The target is protein-disulfide reductase from Adineta steineri, possibly a single domain of it.

Target sequence: MAGVAKLFDGHILNKSDEKIDLDDEEYEETIIGLYFTASWCGPCQEFTPKLAKFYEQYSEEKNFEIIYIGSDDDEESFDEYYEKMPWLRLDFQQRKKVEELKKKFDIDGSPTLL

Starting binder: QEFFDNPGMELIVVDENGKRIFYVKPMNLEELLLIIDYLKKKQKLSKNKSSRYILVMRPYELESEEEAEEIAKRANVELAELFEEIEENQ

Predicted complex (target, then binder):
């Protein structure tokens, strides 16, 4: 396991709950976006549909992918919020990975303090 | 065109090691697309395939108008320089 997939230890899932290998040839030139958000963030709730529309319109043409990195404390809230998203997600069970990624990318609380 | 205002989107572009390359708050869809095109070009031109760029995306909410203006001013300068690079390479 190398490259971008190493960041997630292979714990990326699609909307069909299938594991996604970001080291696959399919993703070799793909621009990867990490979307740090949570269901309790009111501004995020408003922003997510805008991002979803953008993704649906351009993700294939521009070859980019988005990965939802969620900070919800319970799986039900995480799953309900993910229903609004068309992209990939970090498995909810990877709670320590979320904190590792925030620290790695110098993110001081996501989505801020909402 | 859609505009990203409050809540807006902030982008932190990092390399695969987590080092910040630049920080920007795109104001609209066209700027976001230009950033994506720039990153695709930079990755393609890299002779080392392990040189990947990652977009760290998060909504932002302003604490004060003055703080937001200072942050946006710095980011807009970096974005203008990025767009100049794109034009020179086209």

Every structure and binding outcome here is a computer prediction, not a measurement.

## Mutant 1

Q: What does E10R/G18L do to the starting binder, our first working design?

A: It is predicted to bind about as well, so neither edit stays. The binder's loop residue Leu18 rests against target Leu7 and Lys104, and the pose shifts. Position 10 makes no lasting contact before or after.

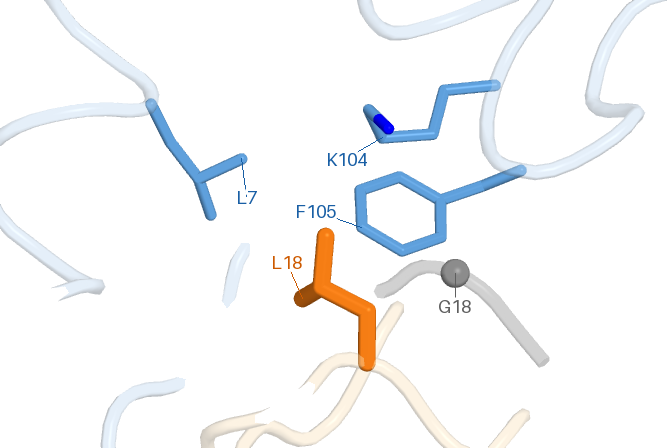
G18L beside Leu7, Lys104 and Phe105, with the old residue gray, the new one orange and the target's residues blue. These views use one predicted model apiece and draw its polar contacts as dashes; a bond that most other predictions lack is treated as absent in the text.

## Mutant 2

Q: How does R20K/L32Y/M57D fare?

A: The modelled interface deteriorates sharply, leaving no reliable pose, and the edits are dropped. Binder Met57 sat on a strand, nestled against target Gly33, Leu34, Tyr35, Leu51 and Ile66. Burying a charge there is probably costly, though Tyr32 may also crowd target Phe54.

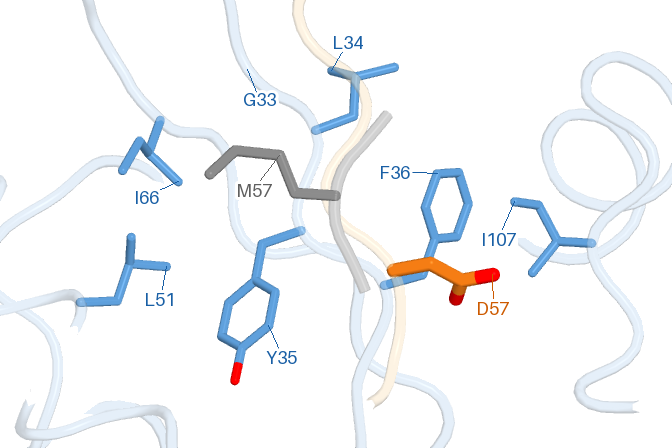
M57D with target Leu34, Tyr35, Leu51 and Ile66.

## Mutant 3

Q: What about P7V/L39G/E61K?

A: Predicted binding holds steady, and the working design stands. Binder Val7 keeps proline's contacts with target Pro43, Glu46 and Phe47. Gly39 nearly lets go of target Ile31, while position 61 trades target Pro43 for Leu114.

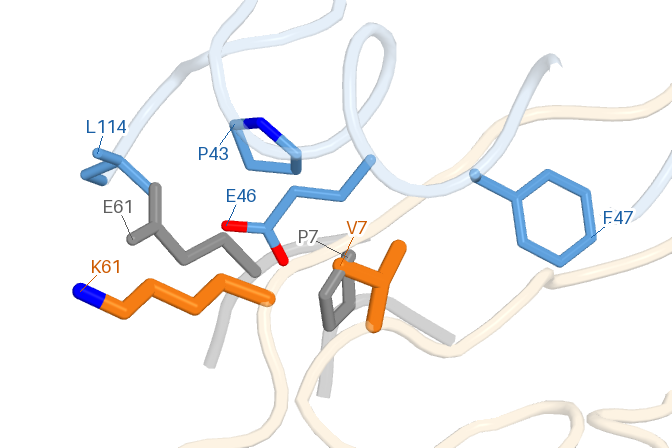
P7V and E61K with target Pro43, Glu46, Phe47 and Leu114.

## Mutant 4

Q: Does E2S/I36L make a difference?

A: The modelled interface is essentially unchanged, so the edits are left behind. On the binder's helix, Leu36 covers target Phe54 and Phe64 as isoleucine did, a like-for-like hydrophobic swap. Binder Glu2 had little contact to lose.

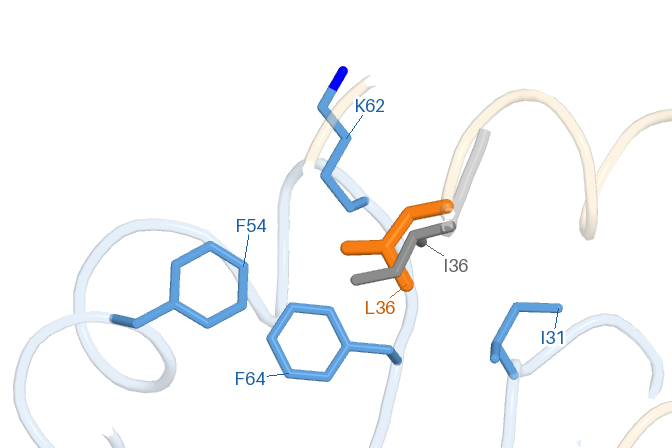
I36L with target Phe54, Lys62 and Phe64.

## Mutant 5

Q: What happens with L33Y/I36E?

A: This mutant is predicted to bind worse and is discarded. Both binder positions lose target Phe54, and position 33 also loses Tyr58. Glu36 puts a charge beside target Ile31 and Phe64, plausibly a poor match for that greasy surface.

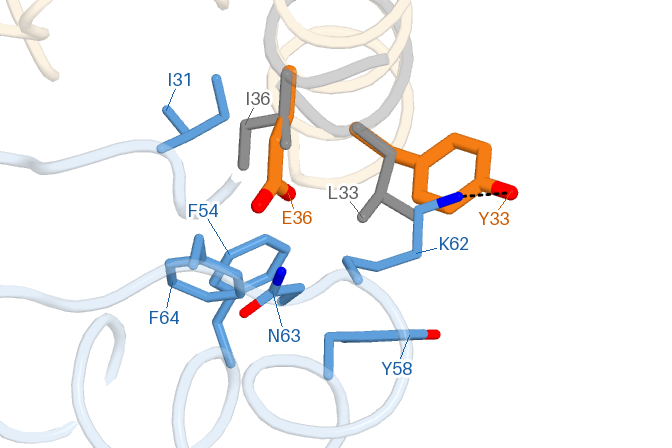
I36E and L33Y with target Ile31, Phe54, Tyr58 and Phe64.

## Mutant 6

Q: Where does P7T/L29I/E61D land?

A: Level with the working design in predicted binding, so nothing carries forward. Binder Thr7 retains target Pro43 and Phe47, and Asp61 stays on Pro43. Binder Ile29 adds target Tyr58 to its Phe54 contact without evident benefit.

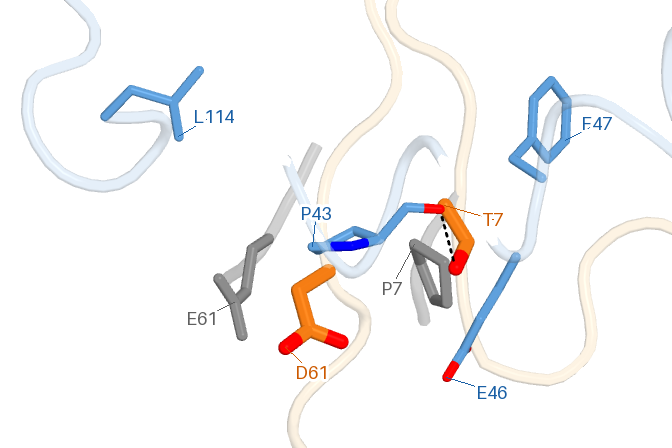
P7T and E61D with target Pro43, Glu46 and Phe47.

## Mutant 7

Q: What follows from M9I/L55T/P59F?

A: The modelled interface deteriorates, and the working design stays. Binder Ile9 loses target Leu51. Thr55 keeps its backbone hydrogen bonds but loses target Ile31, and Phe59 exchanges target Tyr35 for Pro43. The ring may be too bulky, but no edit is tested alone.

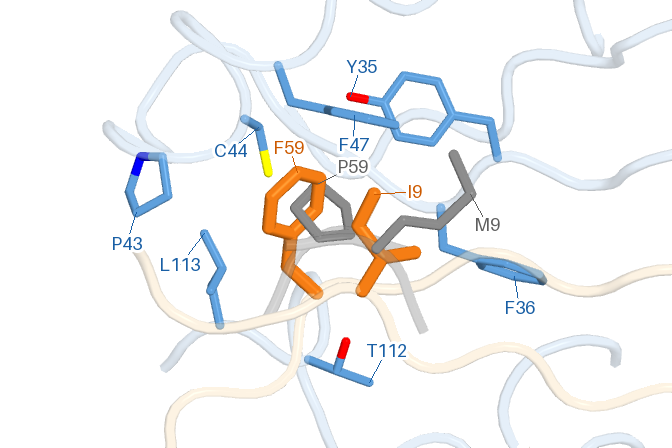
P59F and M9I with target Tyr35, Pro43, Cys44 and Phe47.

## Mutant 8

Q: How does I36Y/Q43N/R52K compare?

A: It is predicted to bind far worse, with no dependable pose, and is dropped. Tyrosine may overfill binder Ile36's place against target Phe54 and Phe64. Lysine may also fail to reproduce binder Arg52's hydrogen bonds to the backbone of target Glu28 and Thr30.

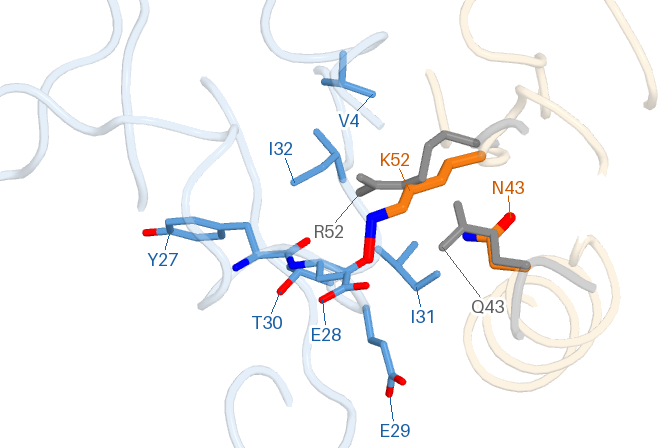
R52K and Q43N with target Val4, Glu28, Glu29 and Thr30.

## Mutant 9

Q: What comes of M9E/R58L/E61M?

A: Predicted binding worsens, so these edits go. The pose shifts, and binder Glu9 loses methionine's contacts with target Phe47 and Leu51, probably because a charge suits them poorly. Binder Leu58 retains target Ile107 but cannot make arginine's hydrogen bond to Gly109.

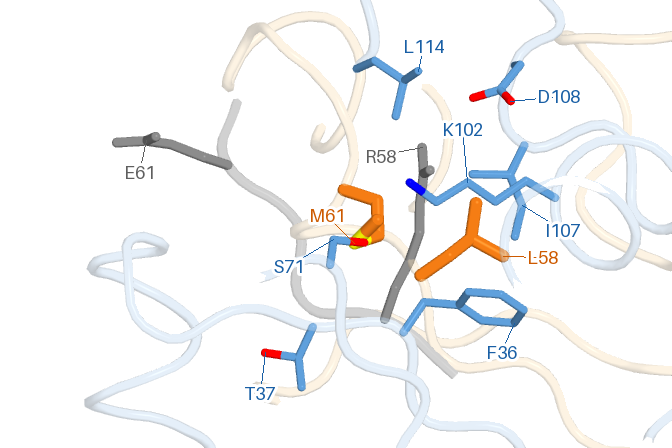
R58L and E61M with target Lys102, Ile107 and Asp108.

## Mutant 10

Q: What is the effect of M9L/G18L/L29F?

A: The modelled interface improves, and this becomes the working design. Binder Leu29 touched only target Phe54, whereas Phe29 spreads across Phe47, Lys50, Leu51 and Phe54. Binder Leu9 keeps target Phe47 but gives up Leu51, and Leu18 lies against target Leu7, Lys104 and Phe105. The new ring is a likely contributor, since G18L brought no gain in mutant 1, but its share is not isolated.

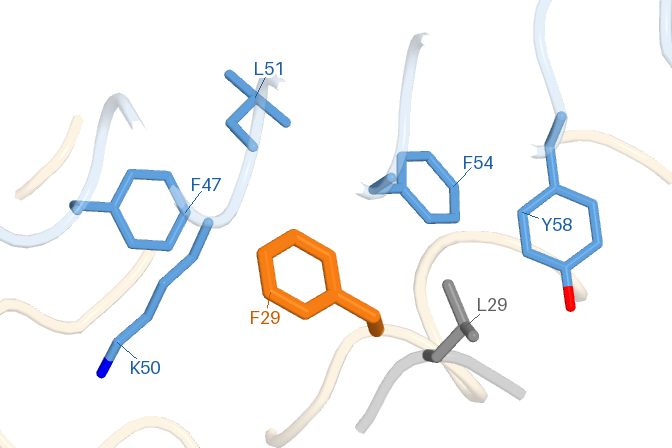
L29F with target Phe47, Lys50, Leu51 and Phe54.

## Mutant 11

Q: What does P7I/L33A do?

A: The mutant is predicted to bind much like the new working design and is not kept. Binder Ile7 touches only target Phe47. Ala33 keeps target Phe54 while losing Tyr58 and Lys62, suggesting those contacts are dispensable.

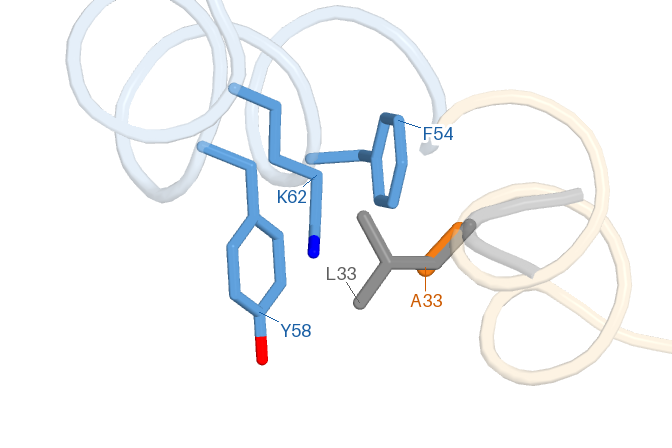
L33A with target Phe54, Tyr58 and Lys62.

## Mutant 12

Q: And L32Q/M57V?

A: Predicted binding is far worse, no credible pose emerges, and the pair is discarded. Binder Gln32 brings a polar group where leucine met target Phe54, and valine probably lacks Met57's reach toward target Leu51. As in mutant 2, both positions change together, so either could be responsible.

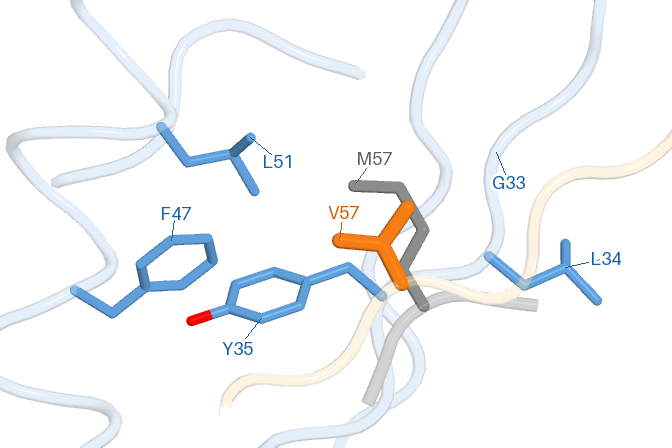
M57V with target Gly33, Leu34, Tyr35 and Leu51.

## Mutant 13

Q: How does P7I/Q43R perform?

A: It is predicted to bind better and becomes the working design. Binder Gln43 hydrogen-bonded to the backbone of target Glu29, while Arg43 forms a salt bridge with that acidic side chain. Binder Ile7 adds target Glu46 to Pro43 and Phe47. Because P7I gave no gain in mutant 11, the charge pair is the likelier cause.

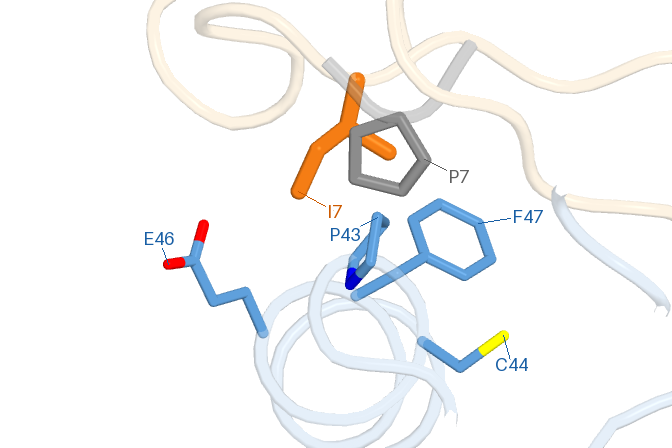
P7I with target Pro43, Glu46 and Phe47.

## Mutant 14

Q: Does F4S/I21L/K41Q change anything?

A: The modelled interface is about as good as before, and the edits are set aside. Binder Phe4 only grazed target Lys50, and none of the new side chains makes a lasting target contact.

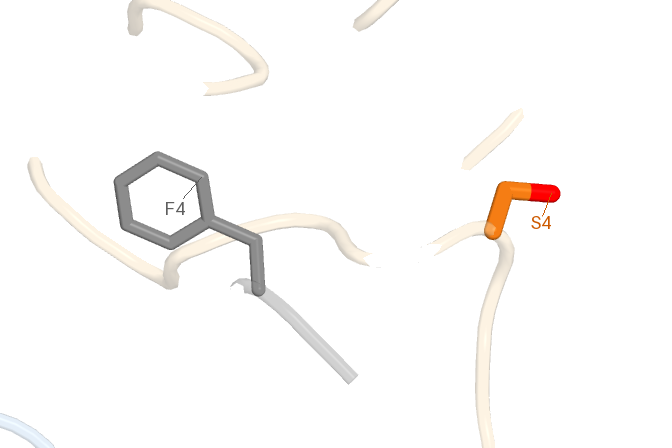
F4S, with the old binder laid onto the new pose and no target residue close enough to draw.

## Mutant 15

Q: What about E10R/P26I?

A: Predicted binding stays level, and so the working design remains. Binder Arg10 merely brushes target Asp108 and Ser110, while position 26 has no lasting contact as either residue.

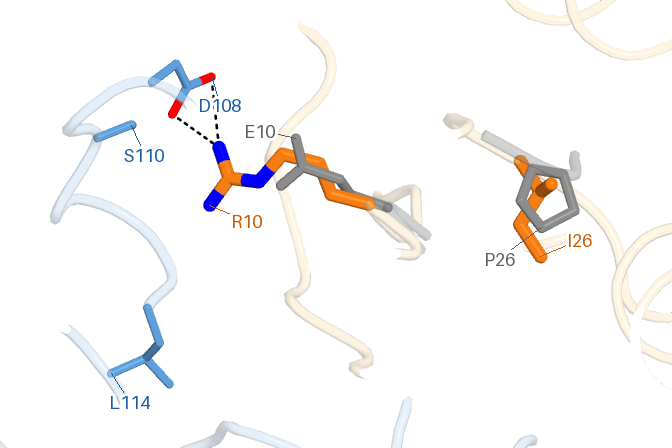
E10R and P26I with target Asp108, Ser110 and Leu114.

## Mutant 16

Q: What results from F29E/E61P?

A: The modelled interface deteriorates, and neither edit is kept. Binder Glu29 holds only target Phe54, surrendering Phe47, Lys50 and Leu51. That supports a role for the ring, although binder Pro61, resting on target Pro43, may contribute to the loss.

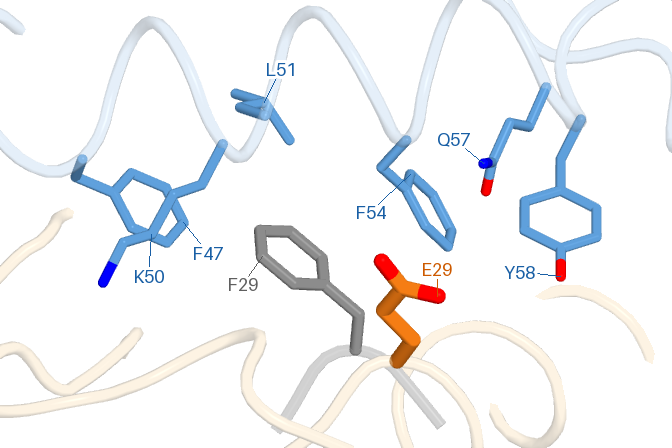
F29E with target Phe47, Lys50, Leu51 and Phe54.

## Mutant 17

Q: How does K40Q/Y53F/P59V turn out?

A: It is predicted to bind about the same and is not adopted. Binder Gln40 hydrogen-bonds to the target backbone at Glu29, Lys62 and Asn63, and Phe53 preserves the backbone pairing with target Ile32. Binder Val59 loses target Tyr35 just as Phe59 did, so that loss alone hardly explains mutant 7.

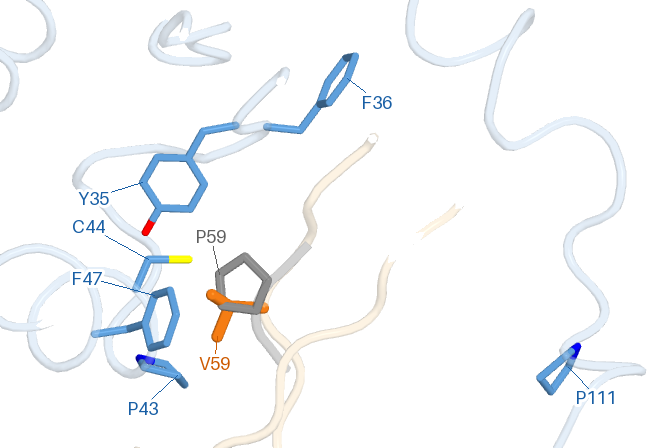
P59V with target Tyr35, Pro43, Cys44 and Phe47.

## What the target wants

The best design is mutant 13, carrying P7I/M9L/G18L/L29F/Q43R. It is predicted to bind far better than the starting binder, with a confidently modelled interface.

Final binder: QEFFDNIGLELIVVDENLKRIFYVKPMNFEELLLIIDYLKKKRKLSKNKSSRYILVMRPYELESEEEAEEIAKRANVELAELFEEIEENQ

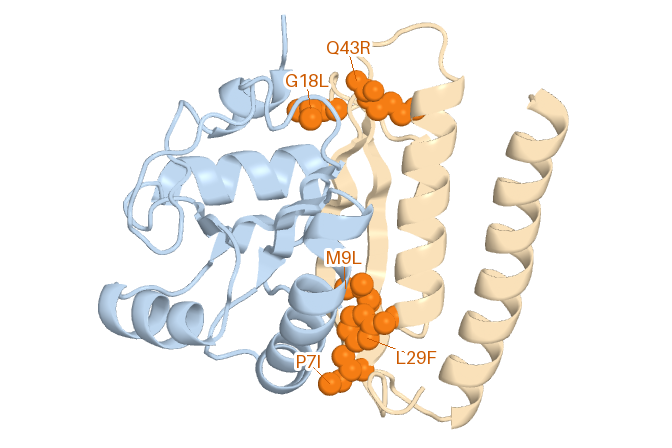
The final complex, with the target pale blue, the binder pale orange and side chains that differ from the start as orange spheres.

The predictions favor a binder strand whose residues 53, 55 and 57 pair with the backbone of target Ile32, Leu34 and Phe36. Methionine at binder position 57 and leucine at 32 look worth keeping, since changing them together loses the pose both times.

They also favor hydrophobic cover for target Phe47, Leu51, Phe54 and Phe64: on the binder, an aromatic ring at 29, isoleucine or leucine at 36, leucine at 9, and a compact proline or valine at 59. At the edge, binder Arg43 complements target Glu29, while positions 7 and 10 tolerate variety.

The predictions disfavor acidic side chains at binder positions 9, 29, 36 and 57, and bulky rings at 32, 33, 36 and 59, though each of these was tried only alongside other edits.